# Side-chain replacements in a nanobody against the STP22 UEV domain

The target was the UEV domain of the suppressor protein STP22 from Saccharomyces cerevisiae.

Target sequence: AVVNWLFKVIQPIYNDGRTTFHDSLALLDNFHSLRPRTRVFTHSDGTPQLLLSIYGTISTGEDGSSPHSIPVIMWVPSMYPVKPPFISINLENFDMNTISSSLPIQEYIDSNGWIALPILHCWDPAAMNLIMVVQELMSLLHEPPQDQAP

Starting nanobody, numbered sequentially along the chain: QVQLVESGGGLVQPGGSLRLSCAASGFTFSTYSLAAMGWFRQAPGQGLEAVAAIFGVSGNTYYADSVKGRFTISRDNSKNTLYLQMNSLRAEDTAVYYCAAIRAVPGRAGEFETYWGQGTLVTVSS

Predicted complex (target, then binder):
Amino acid sequence: AVVNWLFKVIQPIYNDGRTTFHDSLALLDNFHSLRPRTRVFTHSDGTPQLLLSIYGTISTGEDGSSPHSIPVIMWVPSMYPVKPPFISINLENFDMNTISSSLPIQEYIDSNGWIALPILHCWDPAAMNLIMVVQELMSLLHEPPQDQAP
Amino acid sequence: QVQLVESGGGLVQPGGSLRLSCAASGFTFSTYSLAAMGWFRQAPGQGLEAVAAIFGVSGNTYYADSVKGRFTISRDNSKNTLYLQMNSLRAEDTAVYYCAAIRAVPGRAGEFETYWGQGTLVTVSS
């Protein structure tokens, strides 16, 4: 049911529907805490656009044993993969102050909850995908071993 | 002040190997603000091409399709040095190779600064 729904909603929205479908399905298959939906994204110039949004909780270890987790909203732009996704902390019922100050993610969260991941800044549409974005996010939620700390 | 110094370029025959080094000073590789480091190249008459990258926290690596399987990026945090091992070199690999470091601006999430080395010439010629 999710596979059929995902295929149908992607086709009219996305310039590269095949890649968007493949990468979105692969992400959902690898991260079971994430759910897809469509929502209107309002761009900074006020322009509304219906987009695929993938939302849920990212935690270290994905198996639920980790003390570090955050709720996120990922937006997949209509020109994906030419344009990278963008991702924020979902602030609806979450206090950003509960995120440990020692975690690497603190270098990359802005005051509005957007997460400026290095992979998004260095985006290569030919080599990078949605799973890699979430994997880099997870790496920023790990406290490093003491011999690798800054 | 951040500085990047490349070395290891030179003349090599097709099929040969070279190892480029990029010694960094003014920051440490283990800092959370190091977003990525990488190698770029510019062949005569062409634009700048990204060759390989390694992300600062995760350590994940990425390669251009033209070099996958032949080039390996690595780093040694204790020496503050980035490497590019180039094997099975071809004439089309001839270029000036630049080391780059991308750092998050402290206190300004979402802003990045890029620092460049001066470049080292690699010539692949029979």

Nothing was measured: all structures and outcomes described here were computed predictions.

## Ala109→Asn

The Ala109→Asn replacement was predicted to hurt binding. In the binder's CDR3, alanine had rested against target Tyr108, Ile109 and Asp110. With asparagine, the binder could not be placed reliably, perhaps because the larger, polar side chain fitted this spot poorly.

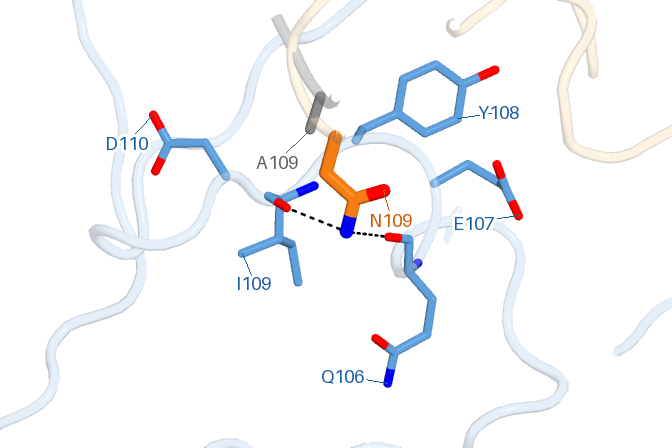
Ala109→Asn beside target Tyr108, Ile109 and Asp110, with the old side chain gray, the new one orange and target residues blue. The close-ups each come from a single predicted structure, whose polar contacts are dashed; the text follows the consensus of the predictions, so the two can differ.

## Tyr32→Met/Phe55→Trp

Against the target, Tyr32→Met/Phe55→Trp made for a worse predicted binder. Tyr32 in CDR1 had lain against target Leu103, Pro104, Pro144 and Pro150, its backbone hydrogen-bonded to Tyr108. Phe55 in CDR2 had covered target Pro118, Ile119, Cys122 and Met128. Both largely nonpolar contacts were altered together and no dependable pose emerged, so neither replacement could be blamed alone.

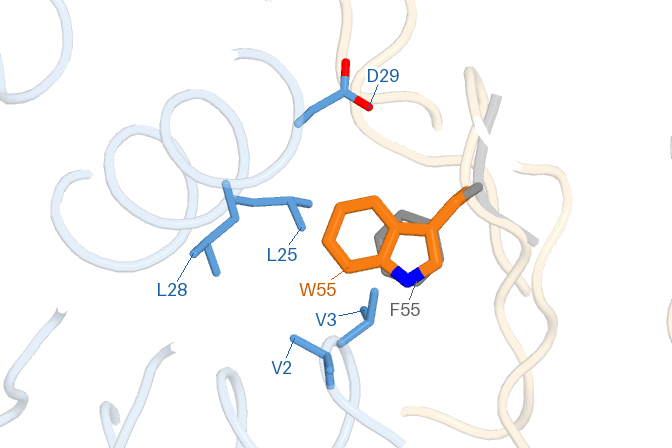
Phe55→Trp, with the old binder laid onto the new pose, near target Val2, Val3, Leu25 and Leu28.

## Phe112→His

Phe112→His weakened modelled binding. This CDR3 phenylalanine had contacted target Tyr108 and His121, whereas histidine left the pose uncertain. A smaller, more polar ring may have been a poorer partner for those aromatic side chains.

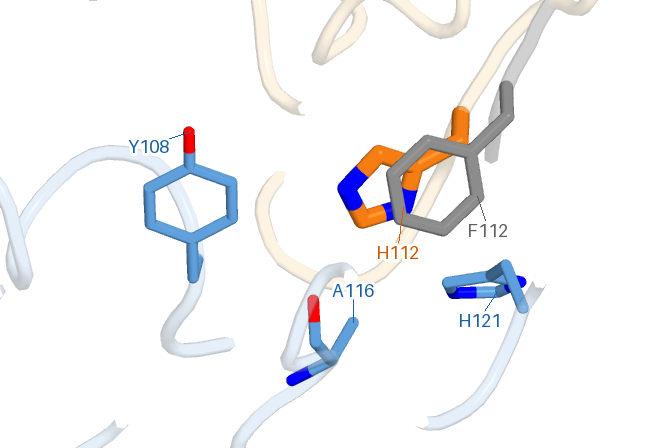
Phe112→His beside target Tyr108, Ala116 and His121.

## Phe112→Gly

The Phe112→Gly variant was expected to bind less tightly than the working design. Glycine removed the ring that had met target Tyr108 and His121, and no reliable complex resulted. Together with the histidine result, this suggested a need for nonpolar bulk here.

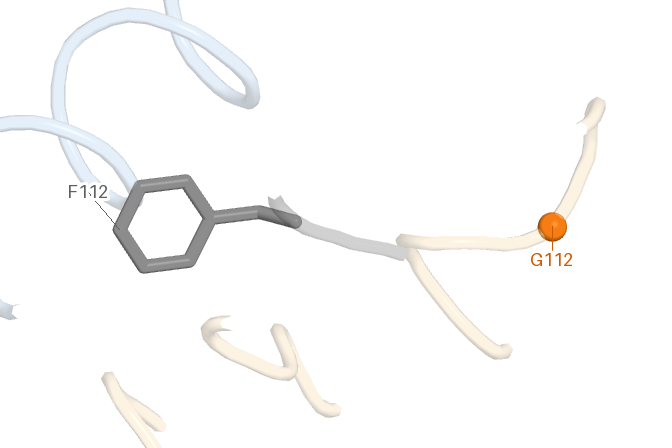
Phe112→Gly, with the old binder laid onto the new pose and no target residue close enough to draw.

## Tyr62→Ile

In the modelled complex, Tyr62→Ile was probably an affinity-reducing replacement. The CDR2 tyrosine had leaned on target Met128, and the variant's placement was unresolved. Aromatic rings pair well with methionine, a contact that the shorter, branched isoleucine may have failed to reproduce.

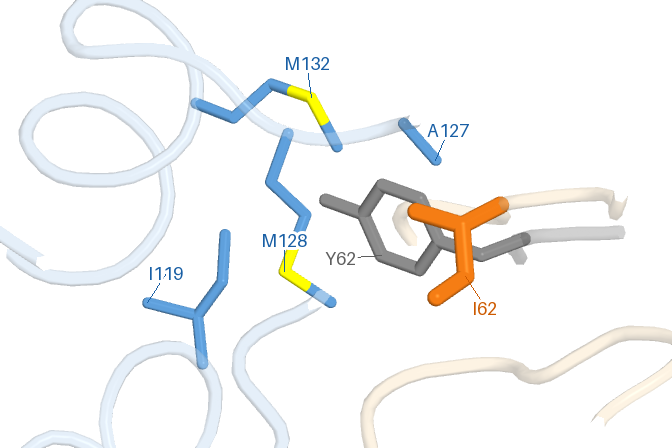
Tyr62→Ile near target Ile119, Ala127, Met128 and Met132.

## Arg103→Phe

The Arg103→Phe replacement helped predicted binding and entered the working design. Neither residue at this CDR3 position kept a consistent contact with the target, so the contacts did not explain the gain.

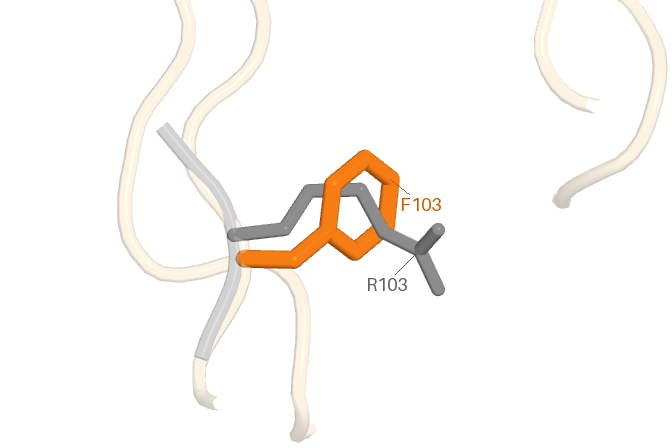
Arg103→Phe, with no target residue near enough to be shown.

## Tyr32→Trp

Tyr32→Trp made for a worse computed binder and was dropped. The tyrosine had fitted against target Leu103, Pro104 and Pro144, with a backbone hydrogen bond to Tyr108. Tryptophan gave no trustworthy pose, possibly because its double ring was too broad for this proline-lined surface.

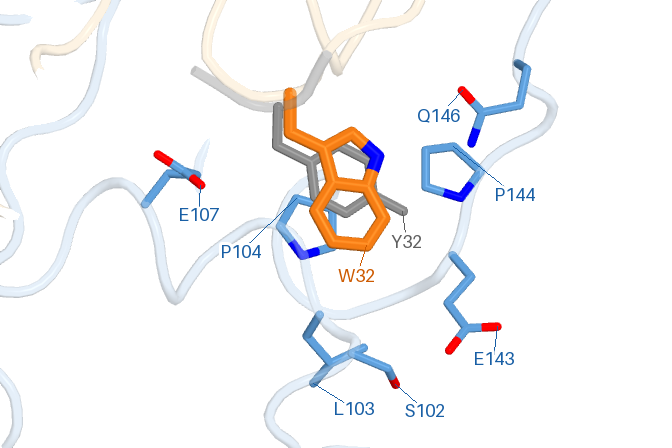
Tyr32→Trp among target Leu103, Pro104, Glu107 and Pro144.

## Ala109→Tyr

Ala109→Tyr probably weakened predicted binding, and alanine was retained. Tyrosine touched the same target residues, Tyr108, Ile109 and Asp110, but the binder shifted. The ring may have been accommodated only at the expense of the overall fit.

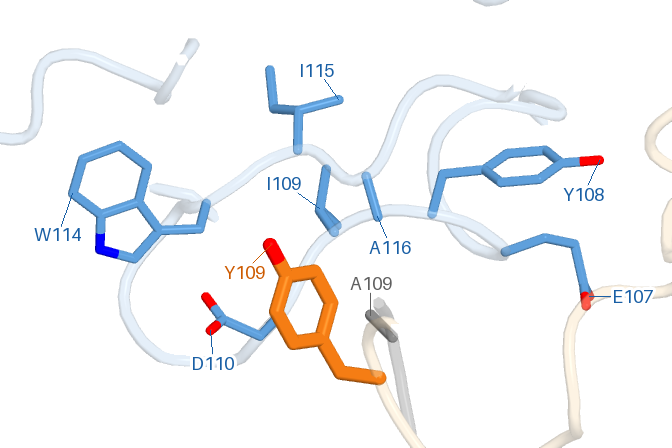
Ala109→Tyr beside target Tyr108, Ile109, Asp110 and Ala116.

## Ile102→Val/Ala109→Ser

The Ile102→Val/Ala109→Ser variant was predicted to bind far less tightly than the working design. In CDR3, Ile102 had only grazed target His121 and Cys122, while binder Ala109 sat against target Tyr108, Ile109 and Asp110. Although both replacements were conservative, the pose became uncertain. A penalty for polarity at binder position 109 would agree with the asparagine result, but serine's effect was not separated from valine's.

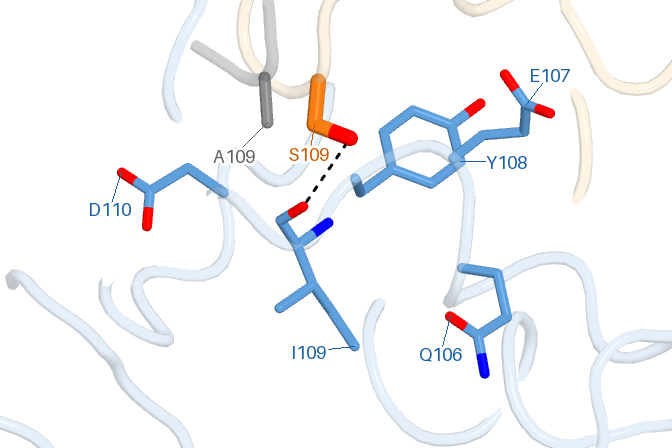
Ala109→Ser near target Tyr108, Ile109 and Asp110.

## Tyr32→Arg/Gly110→Ile

For the computed complex, Tyr32→Arg/Gly110→Ile was strongly affinity-enhancing, and both replacements joined Phe103 in the working design. Arg32 preserved the contact with target Pro104 and the backbone hydrogen bond to Tyr108. It exchanged packing against target Leu103 and Pro144 for a salt bridge with Glu107 and hydrogen bonds to the backbone of Ser101 and Ser102, natural partners for a guanidinium group.

In CDR3, Gly110 had scarcely reached target Ala116. Isoleucine covered that residue along with target Tyr108, Ile109 and Asp110, taking over the contacts of binder Ala109. Either the polar network or the new packing could have contributed, and this variant did not distinguish them.

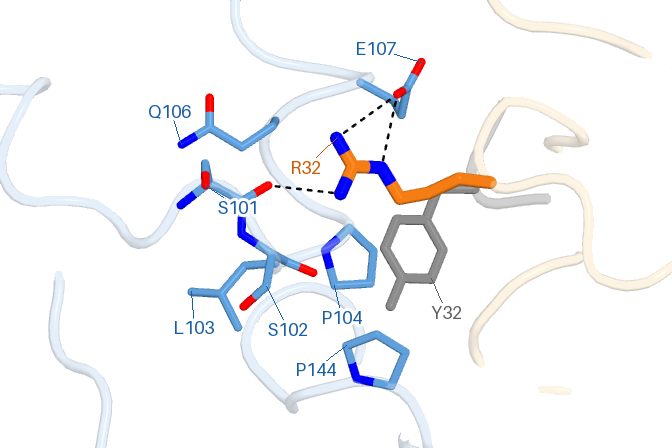
Tyr32→Arg beside target Ser101, Ser102, Pro104 and Glu107.

## Ala104→Met/Arg108→His

The Ala104→Met/Arg108→His pair hurt modelled binding badly. In CDR3, Ala104 had sat against target Tyr108, while binder Arg108 merely brushed target Asp110 and Ser111. The variant could not be positioned with confidence. Methionine may have crowded the target's tyrosine, although losing arginine's charge near an aspartate could also have mattered.

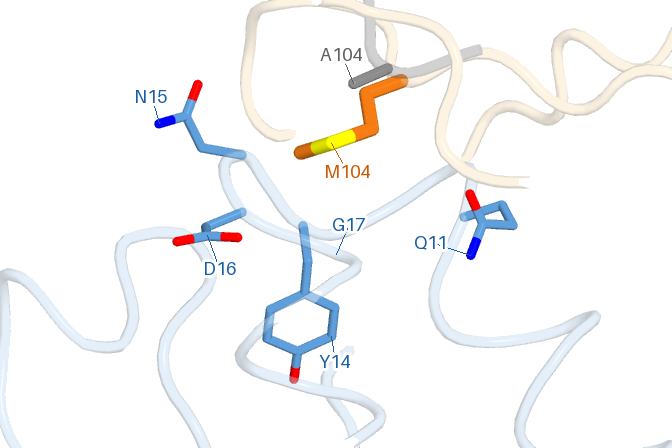
Ala104→Met, with the old binder laid onto the new pose, near target Gln11, Tyr14, Asn15 and Asp16.

## Val57→Pro

Against the target, Val57→Pro made for a far worse predicted binder. This CDR2 valine had spanned target Pro104 and Leu140, but proline reached only Leu140. Hydrogen bonds from binder Asn60 to target Glu136 and from the binder's Arg32 backbone to target Tyr108 disappeared, while binder Thr28 gained contact with target Pro150. Proline's constrained backbone may have distorted the loop.

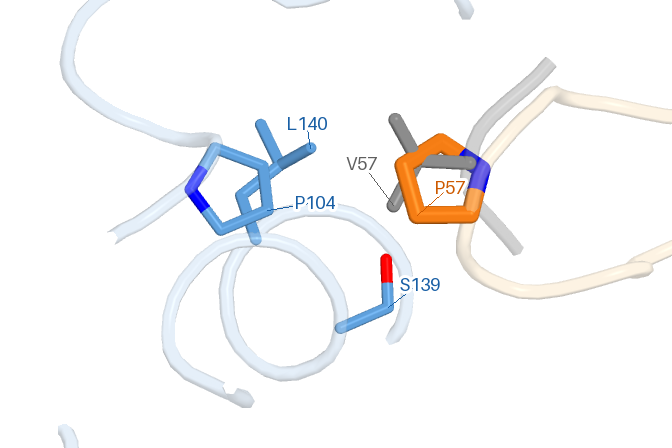
Val57→Pro beside target Pro104, Ser139 and Leu140.

## Arg32→Tyr/Phe112→Tyr

Arg32→Tyr/Phe112→Tyr greatly weakened computed binding. Binder Tyr32 returned to target Leu103, Pro104 and Pro144, giving up arginine's salt bridge and side-chain hydrogen bonds. Binder Tyr112 stayed against target His121 and hydrogen-bonded to the backbone of Ala116, but lost the packing against Tyr108 and Ala116.

Elsewhere, binder Arg108 gained backbone hydrogen bonds with target Ser111, while binder Phe55, Ser58 and Asn60 lost their interactions with target Glu136. The new bonds apparently did not offset the losses, which could not be assigned to either replacement alone.

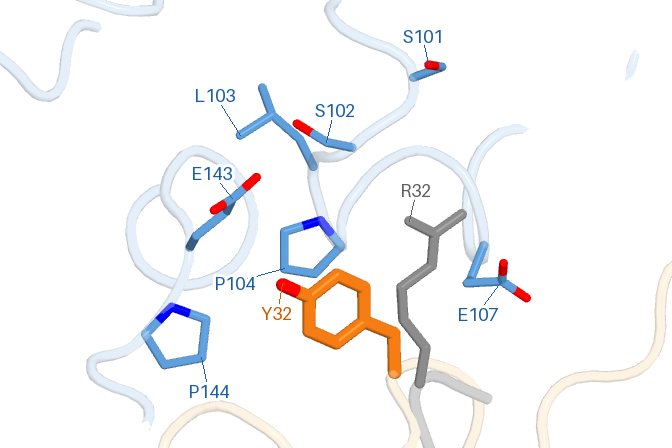
Arg32→Tyr near target Leu103, Pro104, Glu107 and Pro144.

## Arg32→Val

The Arg32→Val variant was expected to bind about as tightly as the working design, which kept arginine. Valine retained contact with target Pro104 and Glu107 and the backbone hydrogen bond to Tyr108, but lacked arginine's salt bridge and side-chain hydrogen bonds. Those therefore seemed dispensable, hinting that binder Ile110 or the removal of Tyr32 lay behind the earlier gain.

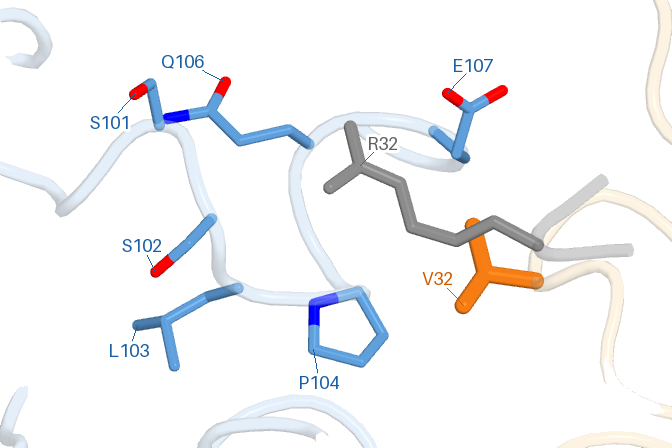
Arg32→Val beside target Ser101, Ser102, Pro104 and Glu107.

## Phe55→Met

In the predicted complex, Phe55→Met was affinity-enhancing, and it was carried forward. Methionine kept contact with target Pro118, Ile119 and Glu136 but left Cys122. Binder Tyr62 traded its interactions with target Asp124 for packing against Ile119 and a hydrogen bond to Glu136, and binder Ala35 reached target Tyr108. A flexible nonpolar chain may have let these residues settle better than the rigid ring had.

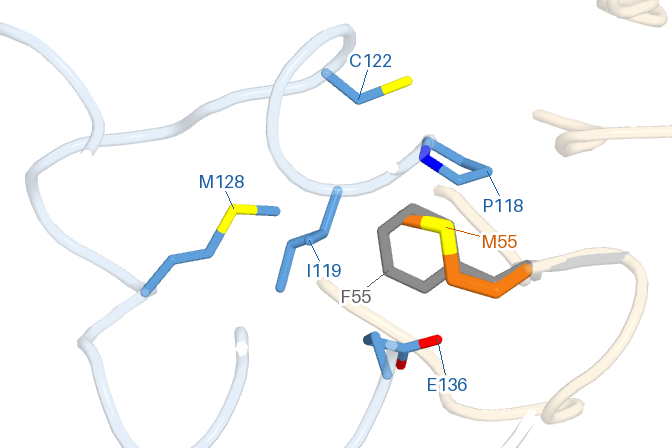
Phe55→Met among target Pro118, Ile119, Cys122, Met128 and Glu136.

## Ser33→Gly

The Ser33→Gly replacement was neutral for modelled binding and was not adopted. The CDR1 serine had rested on target Glu107, whereas glycine only skimmed Glu107 and Tyr108. Binder Arg32 lost its backbone hydrogen bond to target Tyr108, and binder Phe112 gained contact with target Pro118, changes that may have balanced out.

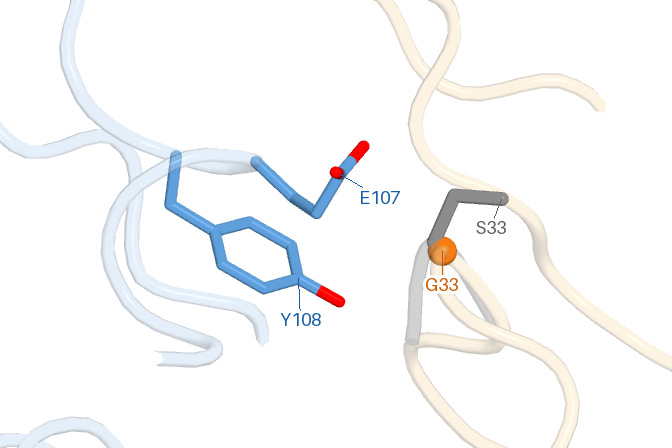
Ser33→Gly beside target Glu107 and Tyr108.

## The final design

The best design carried Tyr32→Arg/Phe55→Met/Arg103→Phe/Gly110→Ile. It was predicted to bind far better than the starting nanobody, through a confidently modelled interface.

Final sequence: QVQLVESGGGLVQPGGSLRLSCAASGFTFSTRSLAAMGWFRQAPGQGLEAVAAIMGVSGNTYYADSVKGRFTISRDNSKNTLYLQMNSLRAEDTAVYYCAAIFAVPGRAIEFETYWGQGTLVTVSS

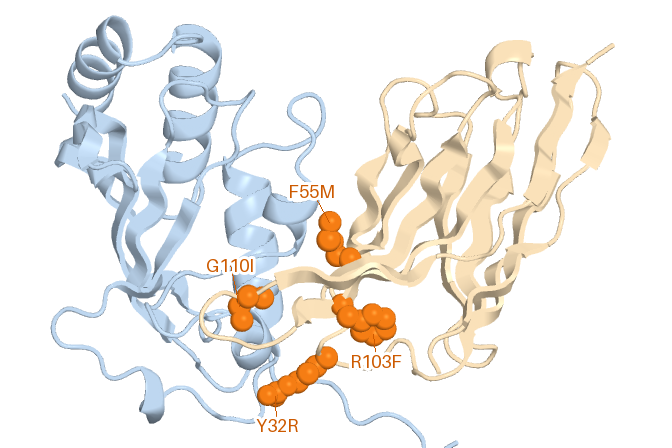
The final complex, with the target pale blue, the binder pale orange and side chains that differ from the start as orange spheres.

## What the predictions favored

The predictions favored nonpolar packing around target Tyr108, supplied by binder Ile110 and Phe112 together with the small Ala35 and Ala104. In CDR2, they favored flexible Met55 against target Pro118 and Ile119, and binder Val57 across target Pro104 and Leu140. Binder Ser58, Asn60 and Tyr62 provided hydrogen bonds to target Glu136. At binder position 32, arginine and valine served about equally, both contacting target Pro104 and Glu107. Binder Phe103 was preferred to arginine for reasons the contacts left open.

The predictions disfavored tryptophan at binder position 32, proline at 57, asparagine at 109, and histidine or glycine at 112, and probably also isoleucine at 62 and tyrosine at 109. The other unfavorable replacements appeared only in pairs, so their individual effects remained unknown.